Side-chain swaps in a minibinder against a bacterial flavodoxin-like protein

The target is a bacterial flavodoxin-like domain-containing protein.

Target sequence: MKILVVYYSYSGITRRLAEDIALITGGDLREIKPQKPYSFSYNTAVKEAREEIERGYCPPLIQGTESVEDADIIFIGSPNWLKTFAPPVLSFLKAVDLDGKTIIPFCTHGGGGFGRMIEDYKNECKNSIIKEGIALKGDYSFDELKNRLNSNM

Starting binder sequence: DEDEEELTKVVMQLMELMIGSAYDPELQAKYAKKLIKAIEKYAKNKKLSKELKDLYKEIKEHLKELEQ

This is the structural model for those sequences.
């Protein structure tokens, strides 16, 4: 069984969760990197994120779209942005063949959990098995993470 | 410098938490206050870059709007 842990991270919060998942599961890490990083300005970053999410924009990626053929289970991580996954994750979903794969979503959030993220994964990945997933705040404990992993695996 | 890099990481994390709390003004205000405090602590002993000065002004204005 081969496990892949794919993630997008803006501030590093999601990266840390991805690293912990990879440590516990033995999965391979893969970072999704957009060609253009989001703004350091709060007002600009919110505006960029909202507009891209609303129109279904797929920002170009410089990293992360390698074949997933060899993976059986794919963890896909994103911060919760405006109730869903960040746009670079959509770019990844459209760039790889996820048919027949088991997808375990994970996210970091400020208080909103997954929002509509699971529904959005199901809409984008109709021929994949979408598990319950793992939604955690950035101050999660290692034991909390282990319990959530057991529920999904 | 390492101190500014550390501040930038903390600031980006708090800003992302604000973005993720867009529907909850109390949580946004909580994270905005932490972001402001982190910048002010650094600024007691060091000059802020233009980027950090601009962000500080943005977050203070946003907090005023949240607390009305």
């Amino acid at each position: 069984m081969k496990i892949l842990v794919v993630y997008y991270s803006y501030s590093g919060i999601t990266r840390r969760l991805a690293e912990d998942i990879a440590l516990i599961t033995g999965g391979d890490l893969r970072e999704i990197k957009p060609q253009k990083p989001y703004s350091f300005s709060y007002n600009t970053a919110v505006k960029e994120a909202r507009e891209e999410i609303e129109r279904g924009y797929c920002p170009p990626l410089i990293q992360g779209t390698e074949s997933v053929e060899d993976a059986d289970i794919i963890f896909i991580g994103s911060p919760n942005w405006l109730k869903t996954f960040a746009p670079p994750v959509l770019s990844f979903l459209k760039a790889v063949d996820l048919d027949g794969k088991t997808i375990i979503p994970f996210c970091t959030h400020g208080g909103g959990g997954f929002g509509r993220m699971i529904e959005d994964y199901k809409n984008e990945c109709k021929n994949s098995i979408i598990k319950e997933g793992i939604a955690l705040k950035g101050d999660y404990s290692f034991d909390e993470l282990k319990n959530r992993l057991n529920s999904n695996m | 410098d390492e101190d500014e890099e550390e501040l930038t990481k903390v600031v980006m994390q708090l800003m992302e938490l604000m973005i993720g709390s867009a529907y909850d003004p109390e949580l946004q205000a909580k994270y905005a206050k932490k972001l402001i405090k982190a910048i002010e602590k650094y600024a007691k002993n060091k000059k802020l870059s233009k980027e950090l000065k601009d962000l500080y002004k943005e977050i203070k204005e946003h907090l005023k709007e949240l607390e009305q």

All structures here, and all judgments of whether a swap strengthens, weakens or preserves binding, are computed rather than measured.

The first mutant swaps binder Tyr31 to Arg and Glu58 to Met. Tyr31 hydrogen-bonds to the backbone of target Gly110, while Glu58 bonds to the target's Ser41 and Tyr42 backbone. The pair is predicted to lower affinity sharply, so the starting design remains the current lead. No reliable bound arrangement emerges. Met cannot replace the hydrogen bonds of a carboxylate, a plausible cause, though either swap could be responsible.

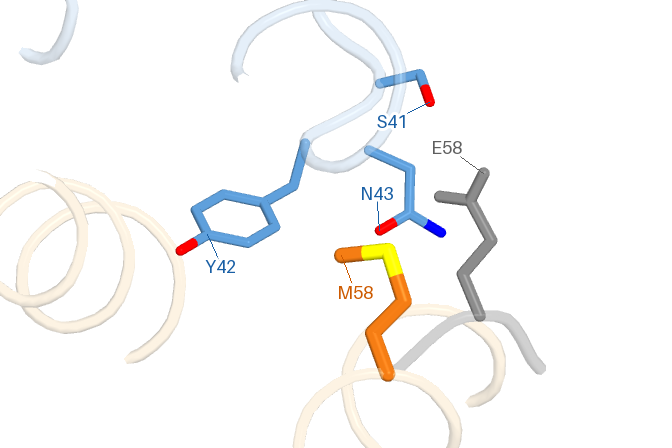
Glu58 to Met beside target Ser41, Tyr42 and Asn43, with the old side chain gray, the new one orange and target residues blue. Throughout, dashed lines are the polar contacts of just the one model drawn; the text goes by what most predictions agree on, which may be fewer bonds.

Next come Glu16 to Thr and His62 to Phe. Glu16 hydrogen-bonds to target Ser11 and Trp81, and His62 rests against target Tyr42. In the model, these swaps appear to impair binding. Phe62 keeps its neighbor, but Thr16 loses the bond to target Ser11, suggesting that a short, neutral side chain serves this polar site less well.

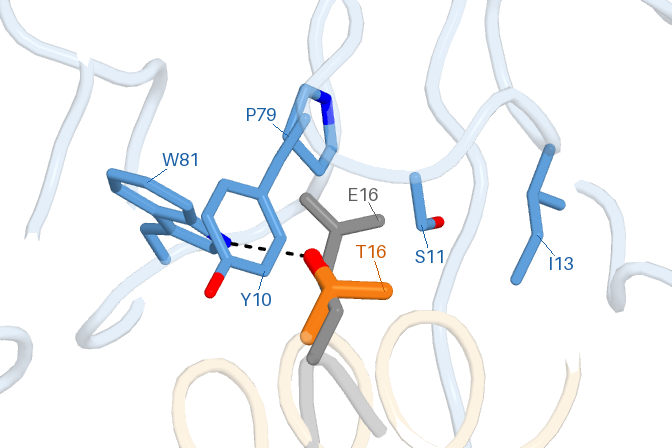
Glu16 to Thr among target Tyr10, Ser11, Pro79 and Trp81.

Glu16 to Met is then paired with Met12 to His, where the old methionine touches target Tyr10, Ser11 and Phe40. The computed outcome is a steep decline in binding. The binder cannot be placed with confidence. Removing the acid that bonds to target Ser11 and Trp81 is a likely cost, but His12 may contribute.

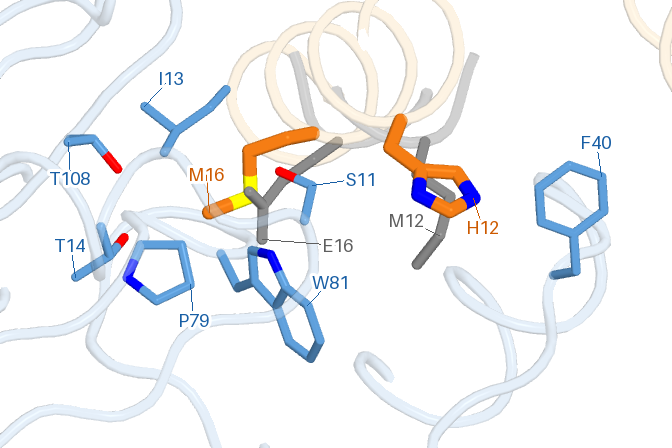
Glu16 to Met and Met12 to His near target Ser11, Phe40 and Trp81.

Leu17 to Asp replaces a hydrophobic residue of the first helix that lies against target Ile13. This mutant is predicted to bind more tightly and becomes the current lead. Asp17 meets target Gly110 instead, and binder Gly20 gains backbone hydrogen bonds to target Gly110 and Gly111. Glycines leave their backbone accessible, and the smaller, polar residue may let the helix settle closer to this loop.

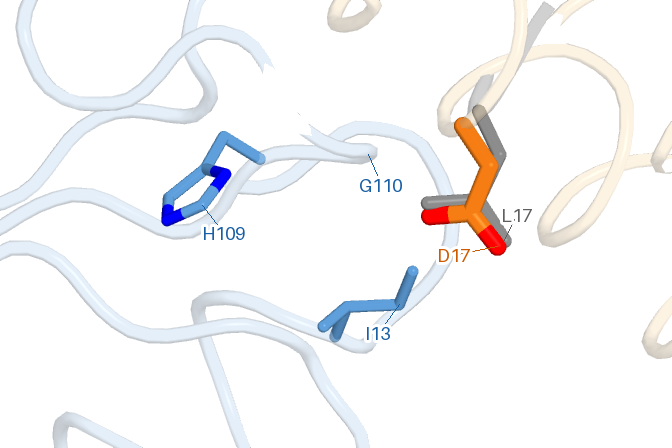
Leu17 to Asp with target Ile13, His109 and Gly110.

The following mutant combines Met15 to Ile, at a contact with target Tyr42, and Glu16 to Asp, shortening the acid that bonds to target Ser11 and Trp81. It is predicted to enhance affinity, and both swaps join the current lead. Asp16 keeps those bonds without touching target Pro79, and Ile15 adds target Tyr10. Binder Ile19 gains the target's Tyr42, Ala45 and a backbone bond to Leu82, although binder contacts from Asp17 and Gly20 to target Gly110 lapse. Shorter side chains may seat the helix better, but neither swap can take sole credit.

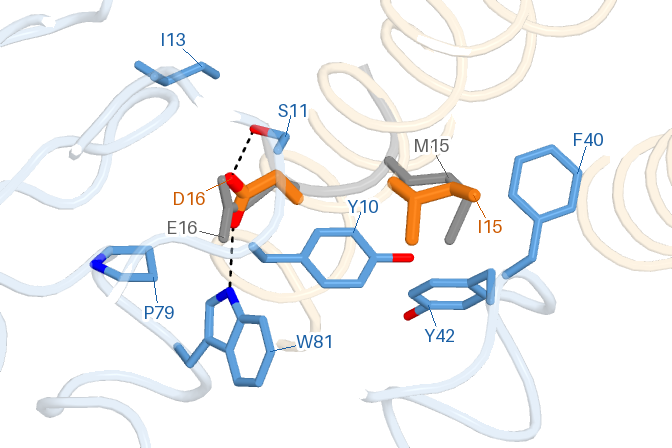
Glu16 to Asp and Met15 to Ile among target Tyr10, Ser11, Tyr42 and Trp81.

Gln13 to Asn and Ile19 to Leu come next. Gln13 touches target Ser11 and Ile13, and Ile19 nestles among target Tyr42, Ala45, Val46 and Trp81. Modelled binding appears to weaken. Leu19 keeps the same partners and Asn13 hydrogen-bonds to target Ser11, so the contacts do not explain the loss.

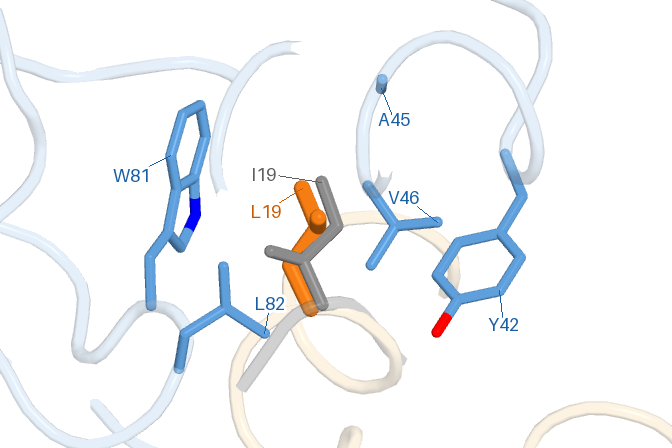
Ile19 to Leu among target Tyr42, Ala45, Val46 and Trp81.

Tyr31 to Asp and Glu58 to Phe revisit the residues that bond to target Gly110 and to the target's Ser41 to Asn43 stretch. The predicted result is a large drop in binding. The binder shifts, Asp31 has no stable partner, and Phe58 lies on target Phe40, which binder Val11 and Met12 abandon. The hydrogen bonds of Glu58 may help hold the binder in register.

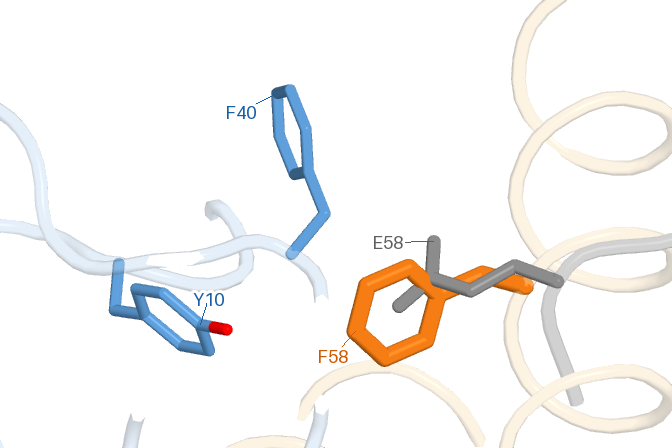
Glu58 to Phe with target Tyr10 and Phe40, the old binder overlaid on the new pose.

Another mutant makes Leu27 to Arg and Tyr31 to Leu in the second helix, where the old residues touch target Gly111 and Gly110 respectively. Its predicted binding is about level with the current lead, which stays. Arg27 reaches target Gly110, while Leu31 makes no lasting contact. Tyr31 thus seems dispensable, at least alongside Arg27, which points toward Glu58 in the earlier losses.

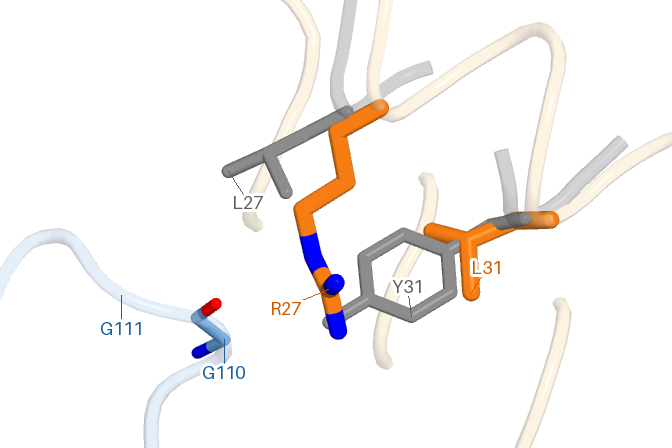
Leu27 to Arg and Tyr31 to Leu beside target Gly110 and Gly111.

Met18 to Phe and Ile59 to Val both concern target Tyr42, which Met18 presses against and Ile59 only grazes. The mutant is computed to be strongly affinity-lowering, and it yields no trustworthy complex. A rigid ring may not fit where flexible methionine does, or the swaps may disturb packing between the binder's helices.

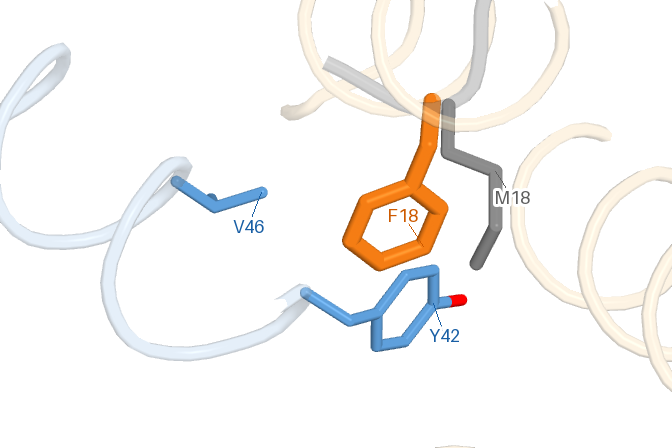
Met18 to Phe near target Tyr42 and Val46.

Asp17 to Glu lengthens an acid that skims target Ile13, His109 and Gly110, while Leu52 to Phe enlarges a residue lying on target Phe40. Together they appear to leave predicted binding unchanged, and neither is kept. Glu17 leans on target Ile13 and Phe52 stays on target Phe40, so both sites seem to accept extra bulk without an evident reward.

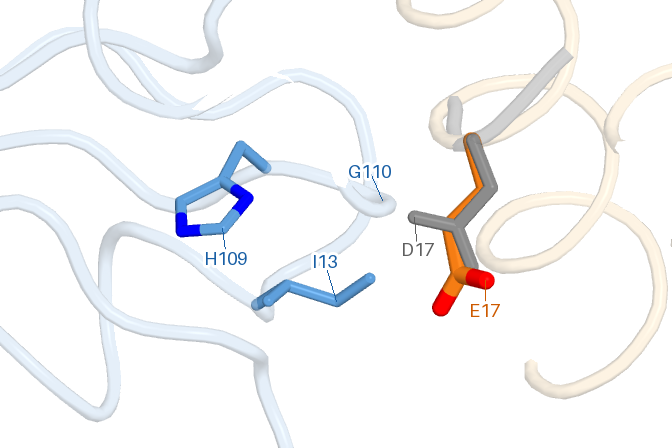
Asp17 to Glu with target Ile13, His109 and Gly110.

The first helix next receives Thr8 to Val and Ser21 to Val. Thr8 brushes target Phe40, and Ser21 has no regular partner on the target. The computed outcome is an improvement in binding, and both swaps enter the current lead. Val8 still only brushes that ring, Val21 lightly meets target Gly110 through Gly112, and binder Asp17 regains target Gly110. Extra nonpolar surface at the rim may help, though such faint contacts explain little.

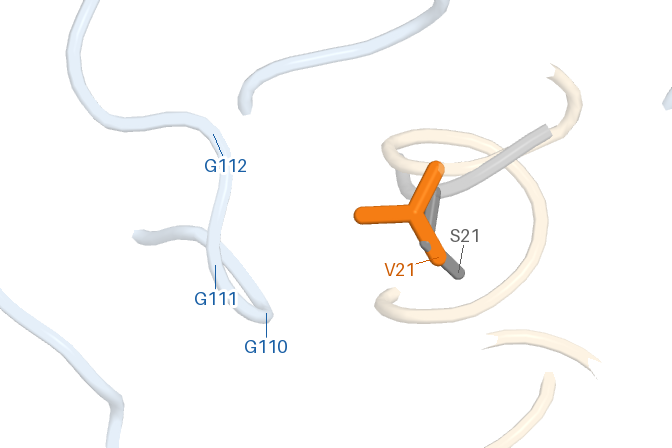
Ser21 to Val beside target Gly110, Gly111 and Gly112.

Ala22 to Pro arrives with Glu51 to Leu. Ala22, in the loop after the first helix, sits at the fringe of target Tyr42, Val46, Arg50 and Leu82, and Glu51 contacts target Phe40. The prediction flags this mutant as much looser than the current lead, with no dependable placement on the target. Proline restricts the backbone and could distort the loop, but this pair cannot separate the swaps.

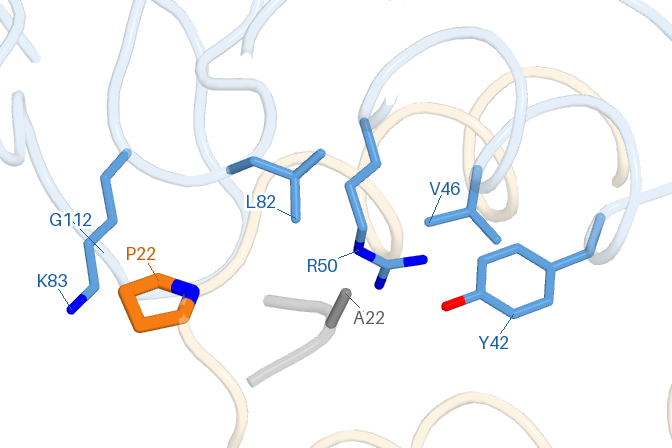
Ala22 to Pro, overlaid on the earlier design's pose, near target Tyr42, Val46, Arg50 and Leu82.

Glu5 to Lys changes a residue with no persistent target contact, and Tyr23 to Asp changes one resting on target Lys83. The mutant is predicted to preserve affinity and is not carried forward. Asp23 forms a salt bridge with target Arg50, which may simply offset the lost aromatic packing.

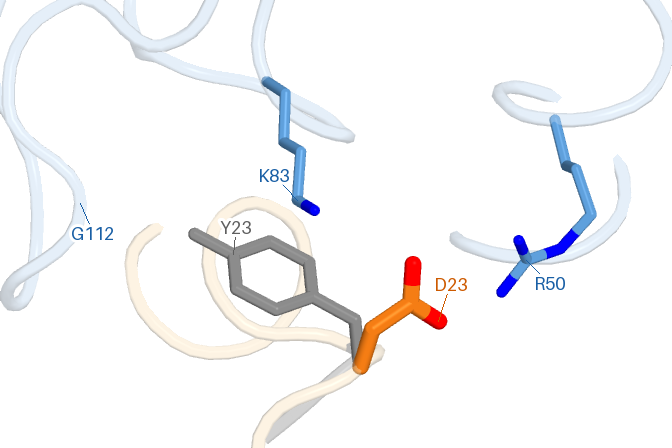
Tyr23 to Asp with target Arg50 and Lys83.

Ala22 to Pro is now made alone, at the same light contact with target Tyr42, Val46, Arg50 and Leu82. It appears to impair modelled binding severely, again without a convincing complex. Proline is therefore enough to cause the loss, probably because its ring and missing amide hydrogen do not suit this turn.

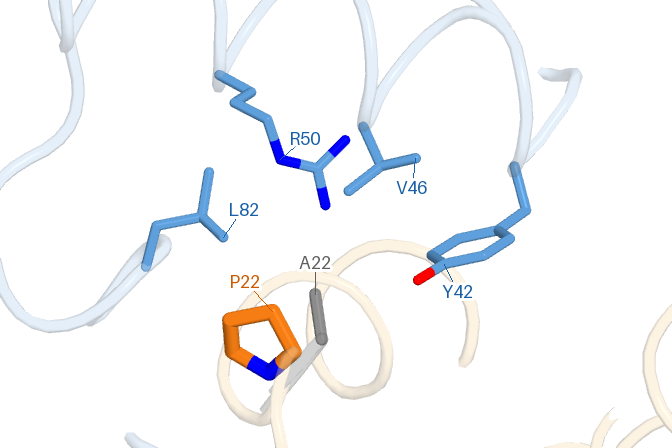
Ala22 to Pro alone, overlaid on the earlier design's pose, with target Tyr42, Val46, Arg50 and Leu82.

Ala22 to Pro is then joined by Leu55 to Ser, where the leucine covers part of target Phe40. The outcome is a large decline in predicted binding. Pro22 sits against target Leu82, Ser55 hardly reaches target Phe40, and binder Glu58 loses its bond to the target's Tyr42 backbone. Thinner hydrophobic cover may add to the cost of proline.

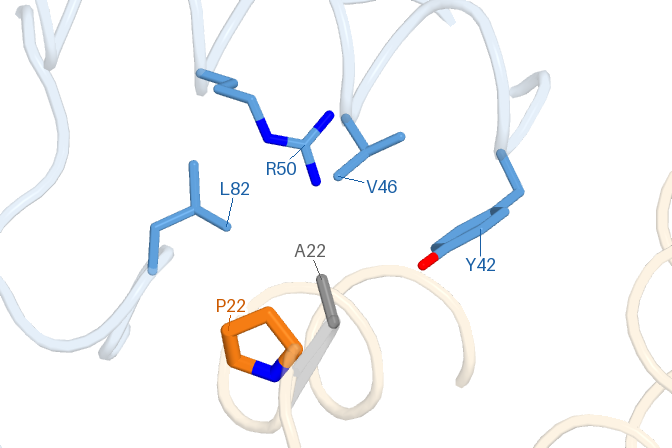
Ala22 to Pro facing target Tyr42, Val46, Arg50 and Leu82.

Met12 to Arg and Glu51 to Lys put positive charges at positions touching target Phe40, with Met12 also meeting target Tyr10 and Ser11. Computed binding is probably indistinguishable from that of the current lead, which is retained. Both residues keep their packing, and Arg12 adds a bond to the target's Tyr10 backbone. Their long aliphatic stems seem to matter more than their charge.

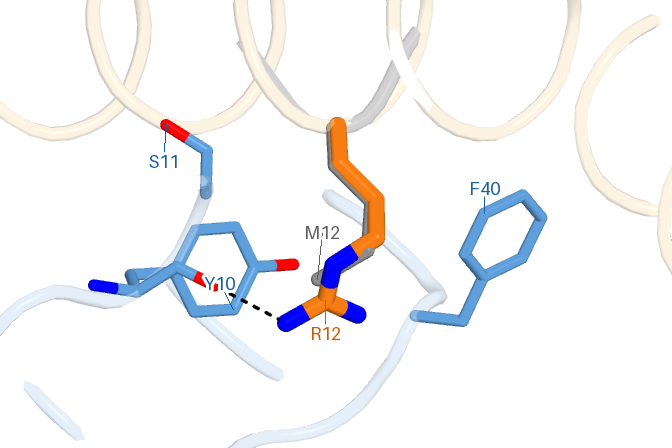
Met12 to Arg with target Tyr10, Ser11 and Phe40.

Leu14 to Ile, at a position without steady contact with the target, accompanies Ala22 to Pro beside target Leu82. This mutant is predicted to lower affinity. Ile14 remains off the interface, Pro22 meets target Leu82, and binder Tyr23 trades target Lys83 for a hydrogen bond to target Arg50. The loss is milder than in the other proline mutants, for reasons the contacts leave unsettled.

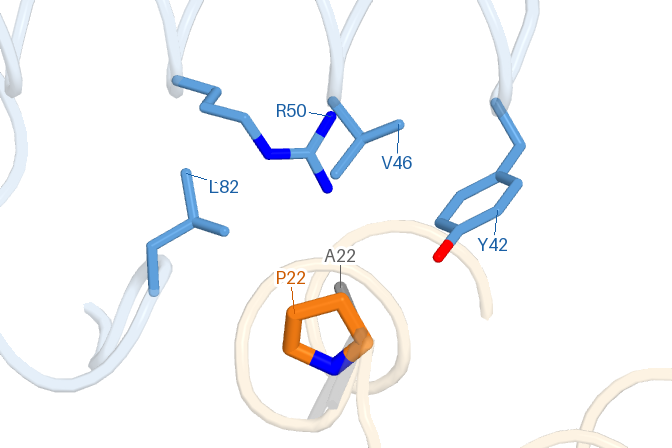
Ala22 to Pro amid target Tyr42, Val46, Arg50 and Leu82.

Glu5 to Lys alone reverses a charge that has no regular partner on the target. It appears to have no effect on predicted binding and is not kept. Lys5 finds no partner either, as befits a position outside the interface.

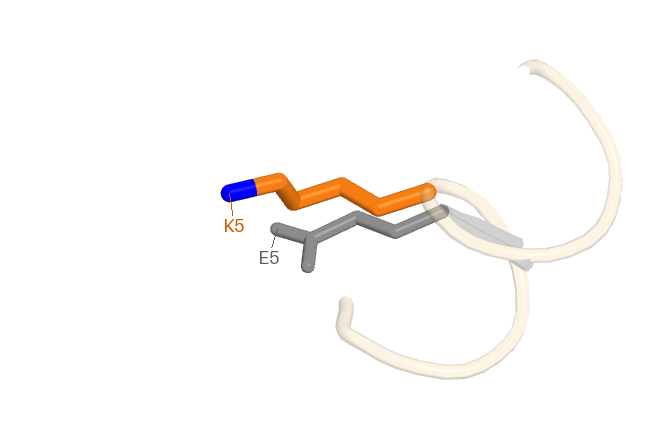
Glu5 to Lys, with no target residue near enough to draw.

Tyr31 to Asn and Glu58 to Ile again alter the hydrogen-bonding partners of target Gly110 and of target Ser41, Tyr42 and Asn43. The computed outcome is a major decline in binding. Asn31 preserves the bond to target Gly110, whereas Ile58 merely grazes target Asn43. This strengthens the inference that the polar network of Glu58 matters, although that residue is never swapped alone.

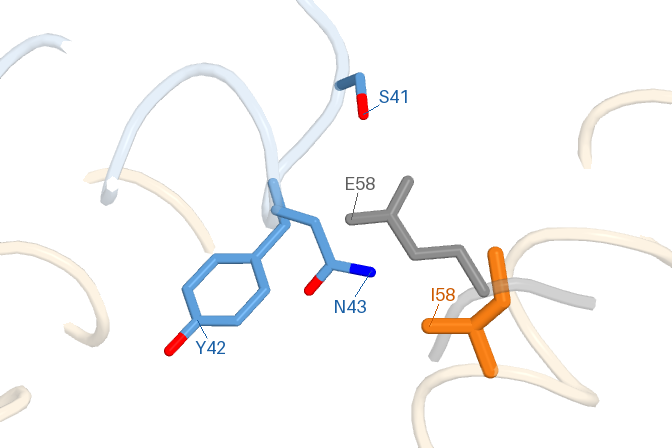
Glu58 to Ile beside target Ser41, Tyr42 and Asn43.

The best design overall carries Thr8 to Val, Met15 to Ile, Glu16 to Asp, Leu17 to Asp and Ser21 to Val. It is predicted to bind far better than the start, with a confidently modelled interface.

Final binder sequence: DEDEEELVKVVMQLIDDMIGVAYDPELQAKYAKKLIKAIEKYAKNKKLSKELKDLYKEIKEHLKELEQ

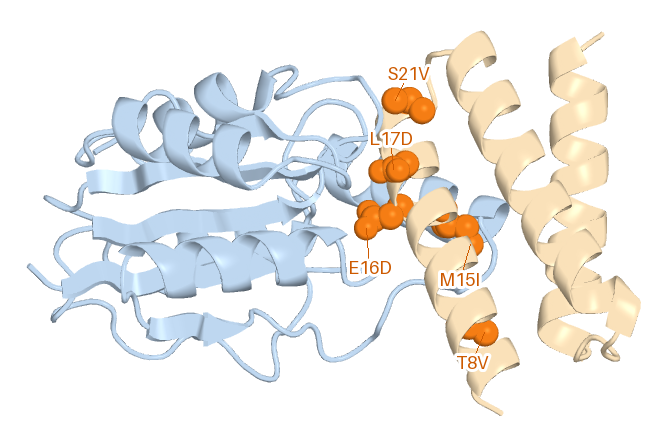
The final complex, with the target pale blue, the binder pale orange and side chains that differ from the start as orange spheres.

The predictions favor a binder with acidic anchors beside a hydrophobic face. Binder Asp16 bonds to target Ser11 and Trp81, and does best here together with Ile15. Binder Glu58 holds target Ser41 and the backbone of target Tyr42 and Asn43. The binder's Val11, Met12, Glu51, Leu52 and Leu55 cover target Phe40, while its Ile15, Met18, Ile19, Ile59 and His62 surround target Tyr42. Near the target's glycine loop, Asp is favored over Leu at binder position 17, and Val21 is favored in combination with Val8.

The predictions tolerate long charged residues at binder positions 12 and 51, and some variation at 5, 23, 27, 31 and 52, but an added salt bridge or hydrogen bond need not bring a gain. They disfavor proline at 22 most clearly. On the evidence of paired swaps, they also argue against removing the acids at 16 and 58, and for caution with even conservative changes around target Tyr42.